Researcher: The target is an AhpC/TSA family protein from Rubrobacter: MALSPGTLAPFFSTIASGSGRRVSLRSCAGRPLVLVFHGRENAEVVQRVNRALRERYPRAEELTVASVIDLSFVPPLYWGVASMELDRAFRQAAAELPDGVDPKDYVVILPDWTGSTTRKYRARGARHEAVSVVVDADSTVLGTVEGDDPAEPILAALEGRSGGR

The starting nanobody, numbered sequentially along its chain, is: QVQLVESGGGLVQAGGSLRLSCAASGFTFSDYSVWWYRQAPGKEREWVAAIIVSLGVTWYADSVKGRFTISRDNAKNTVYLQMNSLKPEDTAVYYCNVAKTLFDLLGYNYWGQGTQVTVSA

Here is the predicted structure of the unmutated complex.
């Protein structure tokens, strides 16, 4: 069951990989937020979403895009190793950014070590097919989009085009 | 171009063993993570074993712990899945998957075509 539009988004607070920045529902308030829930096998969805959304919303001040990766399969003994690998993923993505931008605002990778954030957002299927949750500047859910090519429905939800509302 | 070829599947009786191989061309495994997945008919694909090749660090799904072992041979650019004490519920197509980092968010996540494992009662 997807989150109901018009409800407050579930609380989360996570240390972003690579940058070390704490990212939370509260810290994202004041601008729209897109959370892309995914697993290891469909991680490529993140780059597609970022690319398409940044064509419409080029600056980080206009829109936060964050990936939430379900890591509940990683035993706690190996979280340090997995964290090092996520830092490497951050640096790879940051290297693709234009000169002059701060990578921590444009590459936002949120490890979900226990899967609790994924569950709270009703996104457990994200291991196989991405679940994107679109949240407005007041932390209210605008909609949920399922699929590994979700950019156009995400844009529609951000702009109020779906369902005539 | 990156290519992955799984081999070693086949028909085996319950309690038996098989060794699957994942051979890479177009790149060297040493900087990659390698994952074994399986998919039984009518079921979702599931992860069973993983290795960070440079570190030799391995993980296993609970359903296969103690029975399956993932290993590597860097000289042959090959990763193996040794499957012991096989059960009928292990019947599936087995796929190897590689990523440049553990979680390559640039989208470089490569799959082989799969090898069938069938375990008869």
């Amino acid at each position: 069951m997807a989150l109901s539009p018009g409800t407050l988004a579930p609380f989360f607070s996570t240390i972003a990989s690579g940058s070390g920045r704490r990212v939370s529902l509260r810290s994202c308030a004041g601008r729209p937020l897109v959370l892309v829930f995914h697993g290891r096998e469909n991680a490529e969805v993140v780059q597609r979403v970022n690319r398409a959304l940044r064509e419409r919303y080029p600056r980080a001040e206009e829109l936060t895009v964050a990936s939430v990766i379900d890591l509940s399969f990683v035993p706690p003994l190996y979280w340090g190793v997995a964290s090092m690998e996520l830092d490497r993923a951050f640096r790879q993505a940051a290297a693709e950014l234009p000169d002059g931008v701060d990578p921590k605002d444009y590459v936002v990778i949120l490890p979900d070590w226990t899967g609790s954030t994924t569950r709270k957002y009703r996104a457990r299927g994200a291991r196989h097919e991405a679940v994107s949750v679109v949240v407005d500047a007041d932390s209210t859910v605008l909609g949920t989009v399922e699929g590994d090519d979700p950019a156009e429905p995400i844009l529609a939800a951000l702009e109020g085009r779906s369902g005539g509302r | 171009q990156v290519q992955l070829v799984e081999s070693g599947g086949g028909l085996v009786q319950a309690g038996g063993s098989l060794r699957l191989s994942c051979a890479a061309s177009g790149f060297t495994f040493s900087d990659y993570s390698v994952w074994w997945y399986r998919q039984a008919p009518g079921k979702e694909r599931e992860w069973v074993a993983a290795i960070i090749v440079s570190l030799g660090v391995t993980w296993y799904a609970d359903s296969v712990k103690g029975r399956f072992t993932i290993s590597r041979d860097n000289a042959k650019n090959t990763v193996y899945l040794q499957m012991n004490s096989l059960k009928p519920e292990d019947t599936a197509v087995y796929y190897c998957n590689v990523a440049k980092t553990l979680f390559d968010l640039l989208g470089y996540n490569y799959w082989g075509q799969g090898t069938q494992v069938t375990v008869s009662a």

Modeller: Every structure and binding outcome here is a computational prediction, not a measurement.

Researcher: True or false: K100Q, in CDR3, makes the nanobody a weaker binder.

Modeller: False; predicted binding barely shifts. Neither lysine nor glutamine makes steady contact with the target, so the charge here seems unimportant. The starting design remains the running best.

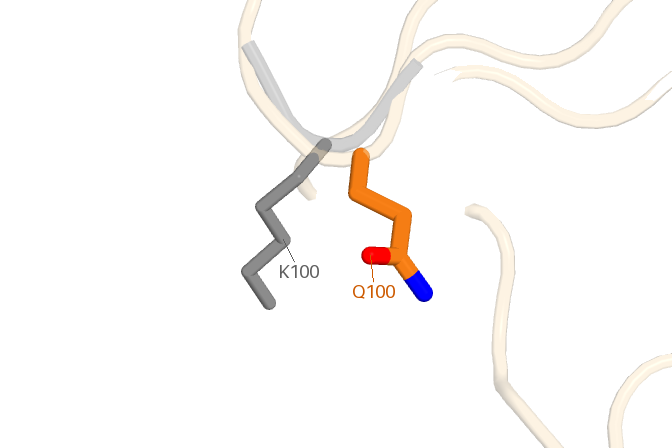
K100Q with no target residue near enough to draw and the old binder laid onto the new pose; close-ups show old side chains gray, new ones orange and target residues blue. Throughout, dashed lines are the polar contacts of just the one model drawn; the discussion ignores those that don't recur across predictions.

Researcher: If T101I goes into CDR3, is the complex more or less stable?

Modeller: About equally stable in the model. Threonine grazes the target's E85 and R88, while isoleucine packs against E85. Extra hydrocarbon probably earns little beside charged residues, and T101 stays.

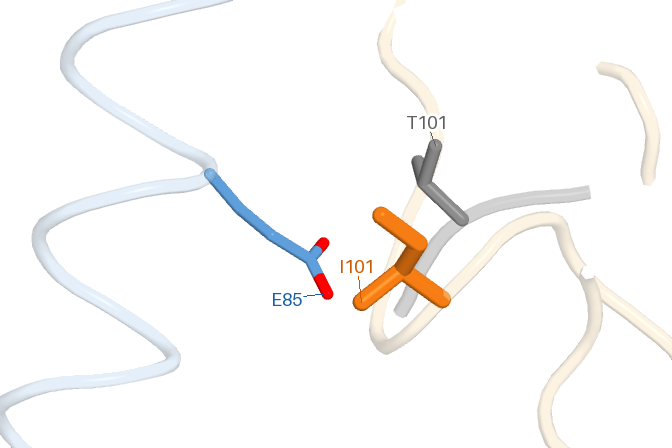
T101I beside target E85, with the old binder laid onto the new pose.

Researcher: Does the CDR3 variant L106R enhance binding?

Modeller: Yes, it is predicted to. Leucine rests against the target's Q92, whereas arginine forms a salt bridge with its E96. A polar side chain may suit these polar surroundings better. This becomes the running best.

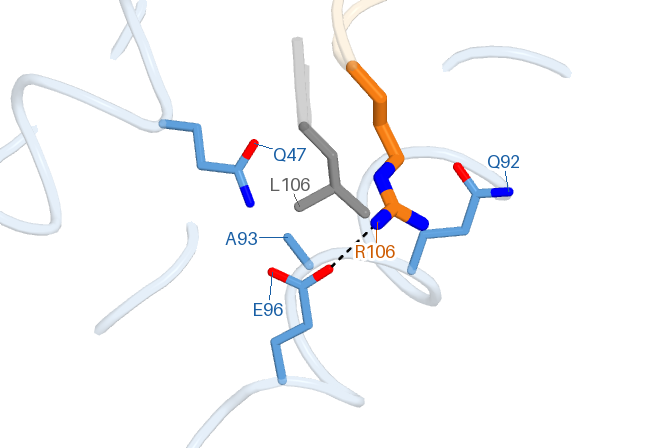
L106R with target Q47, Q92, A93 and E96.

Researcher: True or false: N97T, in CDR3, weakens binding.

Modeller: True, predicted binding is far weaker. Asparagine hydrogen-bonds to the target's R40, and with threonine the model finds no reliable binding arrangement. The amide's particular reach and geometry may be needed, so N97 stays.

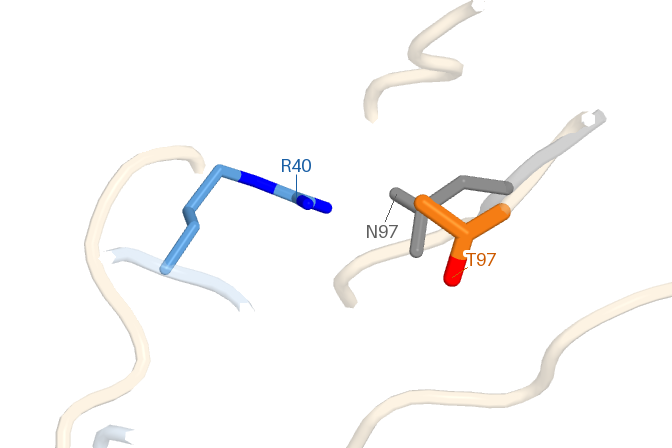
N97T beside target R40.

Researcher: With W35M in CDR1, is the complex more or less stable?

Modeller: Less stable, by prediction. Both side chains lie against the target's R40 and F73. The binder's Y37 loses its hydrogen bond to R40, and its F103 loses packing with target L71 and A82, though binder S33 and W59 gain hydrogen bonds. Flexible methionine may support this patch less firmly. W35 stays.

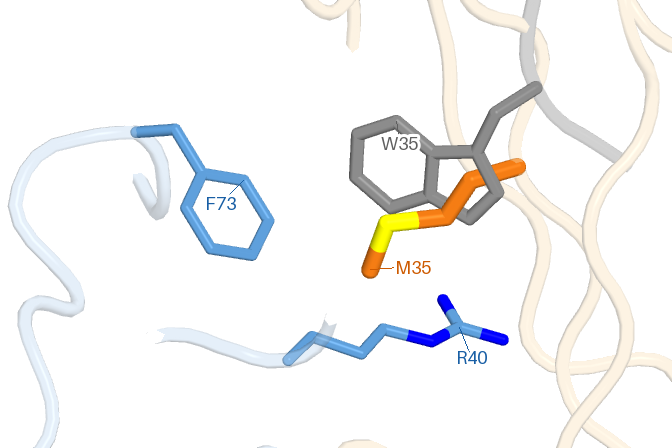
W35M with target R40 and F73.

Researcher: Does G107K, in CDR3, enhance binding?

Modeller: No, it sharply reduces predicted binding. Glycine only brushes the target's E44, and although lysine offers a complementary charge, the variant has no dependable pose. The loop may need glycine's small size or backbone freedom, so G107 stays.

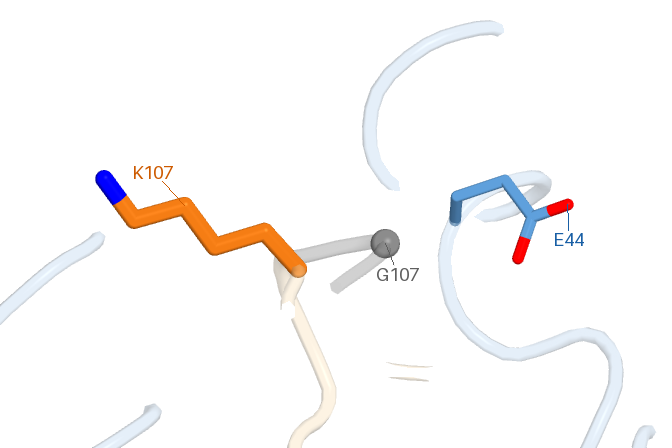
G107K beside target E44.

Researcher: True or false: the CDR3 mutation L102K makes a weaker binder.

Modeller: True, much weaker in the prediction. Leucine packs against the target's A82 and E85, and its backbone hydrogen-bonds to R40 and E85. With lysine, the binder cannot be placed confidently. A charge probably fits poorly in this partly nonpolar spot near R40. L102 stays.

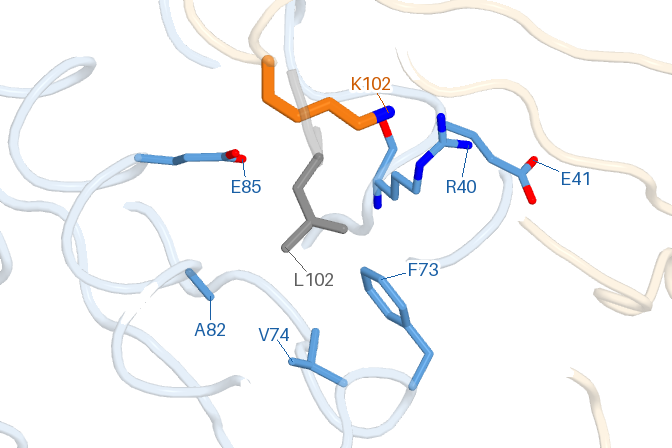
L102K laid onto the earlier design's pose, with target R40, E41, F73, V74, A82 and E85.

Researcher: If L105Y goes into CDR3, is the complex more or less stable?

Modeller: More stable, as modelled. Leucine touches the target's A43 and A89. Tyrosine keeps both, adds H38, V46 and I109, and hydrogen-bonds to S67. Its ring appears to fill a largely hydrophobic pocket while its hydroxyl finds a polar partner. It joins L106R in the running best.

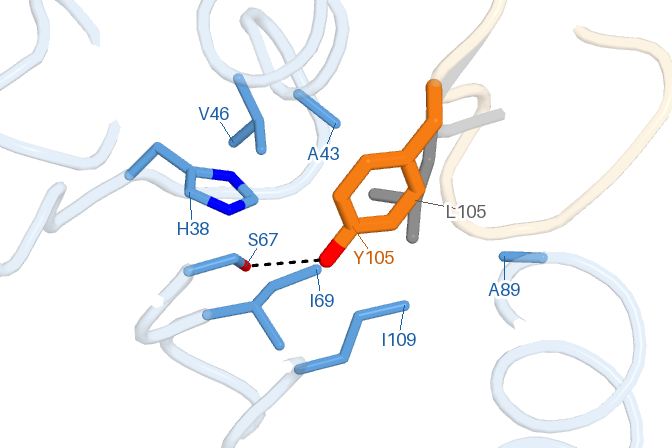
L105Y with target H38, A43, V46, S67, I69, A89 and I109.

Researcher: Does R106N, in CDR3, enhance binding?

Modeller: No, predicted binding is essentially unaltered. In the running best, arginine now only skims the target's E44, Q92 and E96, and asparagine likewise skims E44, Q47 and Q92. The earlier salt bridge therefore looks dispensable, and polarity may be enough. R106 stays.

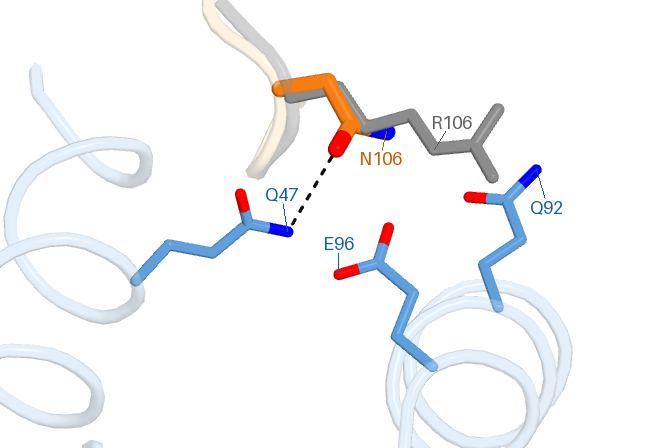
R106N with target Q47, Q92 and E96.

Researcher: True or false: A99V, in CDR3, weakens binding.

Modeller: True, computed binding drops. Both residues make only marginal contact with the target's R40. However, the binder's N109 loses its hydrogen bond to the R40 backbone, and its F103 trades target F73 and A82 for R40. Valine's branching may nudge the loop out of place, and A99 stays.

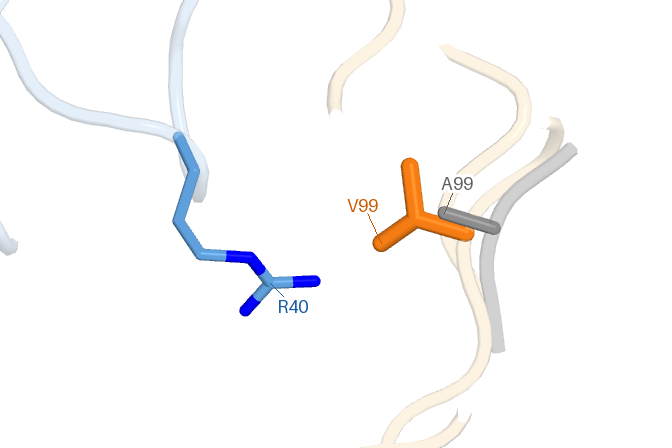
A99V beside target R40.

Researcher: With L55W in CDR2, is the complex more or less stable?

Modeller: About equally stable, the model suggests. Leucine contacts the target's Y78 and V81. Tryptophan also reaches A82 and E85, hydrogen-bonding to the latter. Meanwhile the binder's F103 loses target L71 and F73 amid other shifts, so gains and losses may cancel. L55 stays.

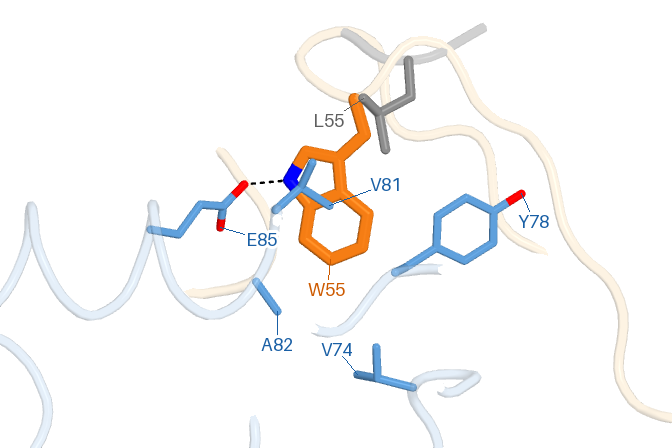
L55W with target V74, Y78, V81, A82 and E85.

Researcher: Does the CDR1 variant W35E enhance binding?

Modeller: No, predicted binding falls steeply. Glutamate forms a salt bridge with the target's R40 but gives up tryptophan's packing against F73. The charge pair apparently cannot replace nonpolar contact with that ring, so W35 stays.

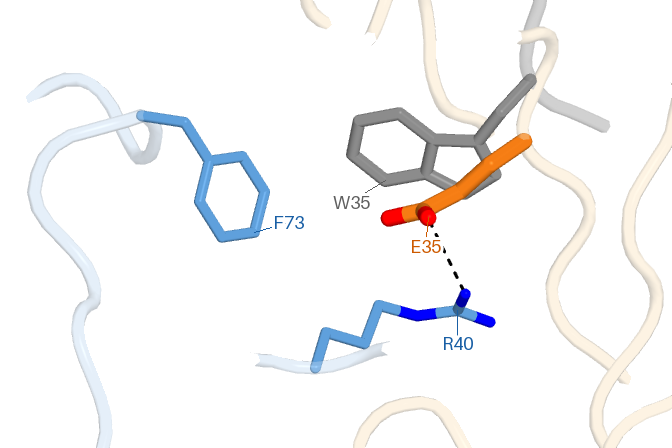
W35E with target R40 and F73.

Researcher: True or false: N97M, in CDR3, makes a weaker binder.

Modeller: True, by a wide margin in the prediction, and no trustworthy pose emerges. Methionine cannot reproduce asparagine's side-chain hydrogen bond to the target's R40. Together with N97T, this suggests that the amide itself matters. N97 stays.

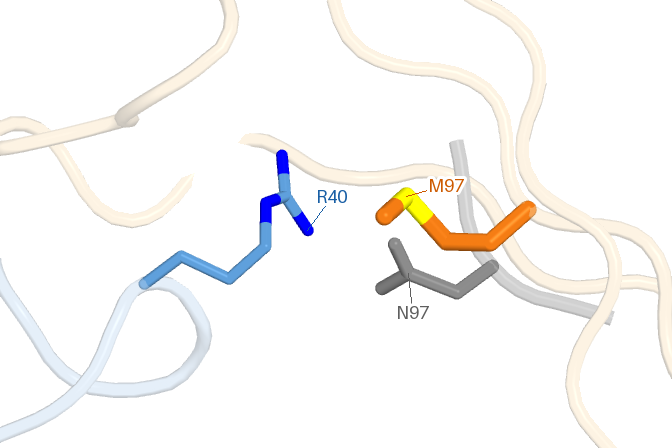
N97M beside target R40.

Researcher: If W35L goes into CDR1, is the complex more or less stable?

Modeller: More stable, by prediction. Leucine keeps tryptophan's contacts with the target's R40 and F73. The binder's S33 gains hydrogen bonds to R40, and its framework E44 gains one to target H128. Binder Y37 loses its bond to R40, as it does with methionine and glutamate, so that loss alone cannot explain their results. A compact, branched hydrophobe may simply fit best. W35L enters the running best.

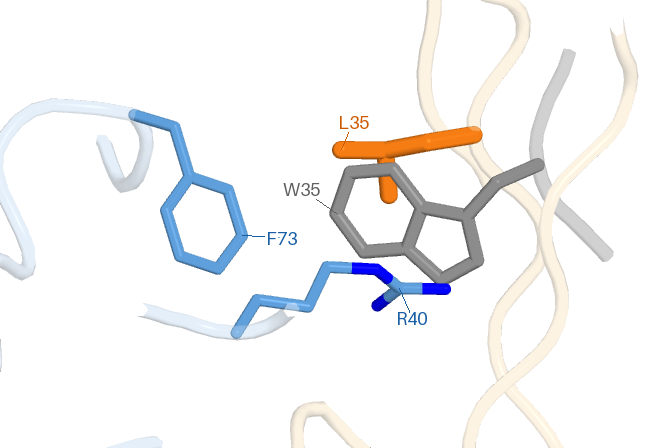
W35L with target R40 and F73.

Researcher: Does L35M, in CDR1, enhance binding?

Modeller: No, it greatly reduces modelled binding. Methionine still touches the target's R40 and F73, but the binder's E44 loses its bond to target H128, and its Y105 loses packing with target S67. These changes hardly explain so large a drop, though methionine also trails tryptophan here, suggesting that shape matters. L35 stays.

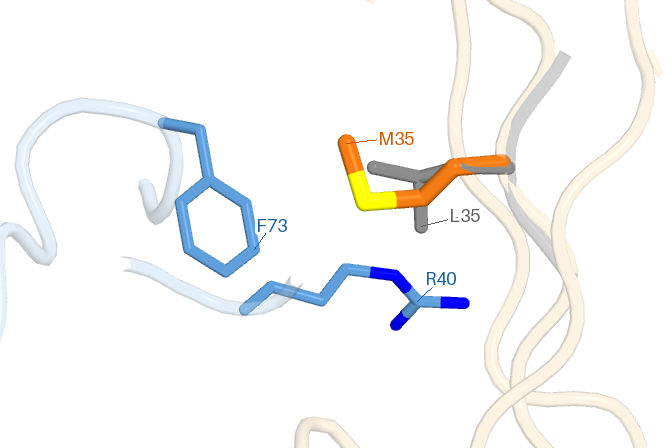
L35M with target R40 and F73.

Researcher: True or false: Y108R, in CDR3, weakens binding.

Modeller: False; predicted binding hardly moves. Tyrosine has no lasting target contact, while arginine forms a salt bridge with the target's E44. Competition from water may leave that pair worth little. Y108 stays.

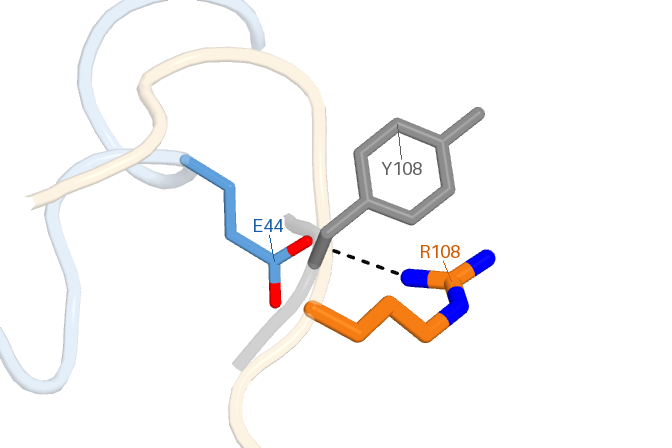
Y108R beside target E44.

Researcher: Which design is best overall?

Modeller: W35L/L105Y/L106R, which has a confidently modelled interface and is predicted to bind far better than the start: QVQLVESGGGLVQAGGSLRLSCAASGFTFSDYSVLWYRQAPGKEREWVAAIIVSLGVTWYADSVKGRFTISRDNAKNTVYLQMNSLKPEDTAVYYCNVAKTLFDYRGYNYWGQGTQVTVSA

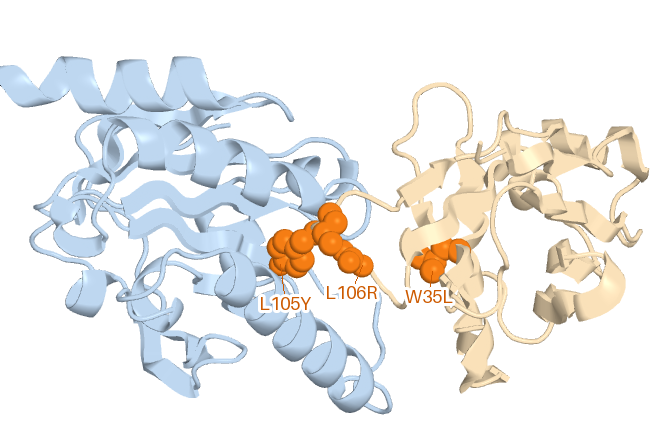
The whole final complex, with the target pale blue, the binder pale orange and side chains that differ from the start as orange spheres.

Researcher: What does this target want from a binder?

Modeller: The predictions favor surrounding the target's R40 with hydrogen bonds, supplied by the binder's S33, N97, L102 backbone and N109, with asparagine preferred at 97.

They also favor well-fitted hydrophobic side chains. Binder L35 and L102 meet target F73, and tyrosine at 105 fills the pocket around target H38, V46 and I109 while bonding to S67. Binder F103 lies against target I69, L71 and L86, W47 and W59 flank target F73, and R45 pairs with target E41, although no variant tests those four binder positions.

Elsewhere in the binder, the predictions favor a polar residue at 106 and small ones at 99 and 107, while 55, 100, 101 and 108 tolerate the substitutions tried. They argue against methionine or glutamate at 35, lysine at 102, and counting on an added salt bridge or extra contacts alone to strengthen binding.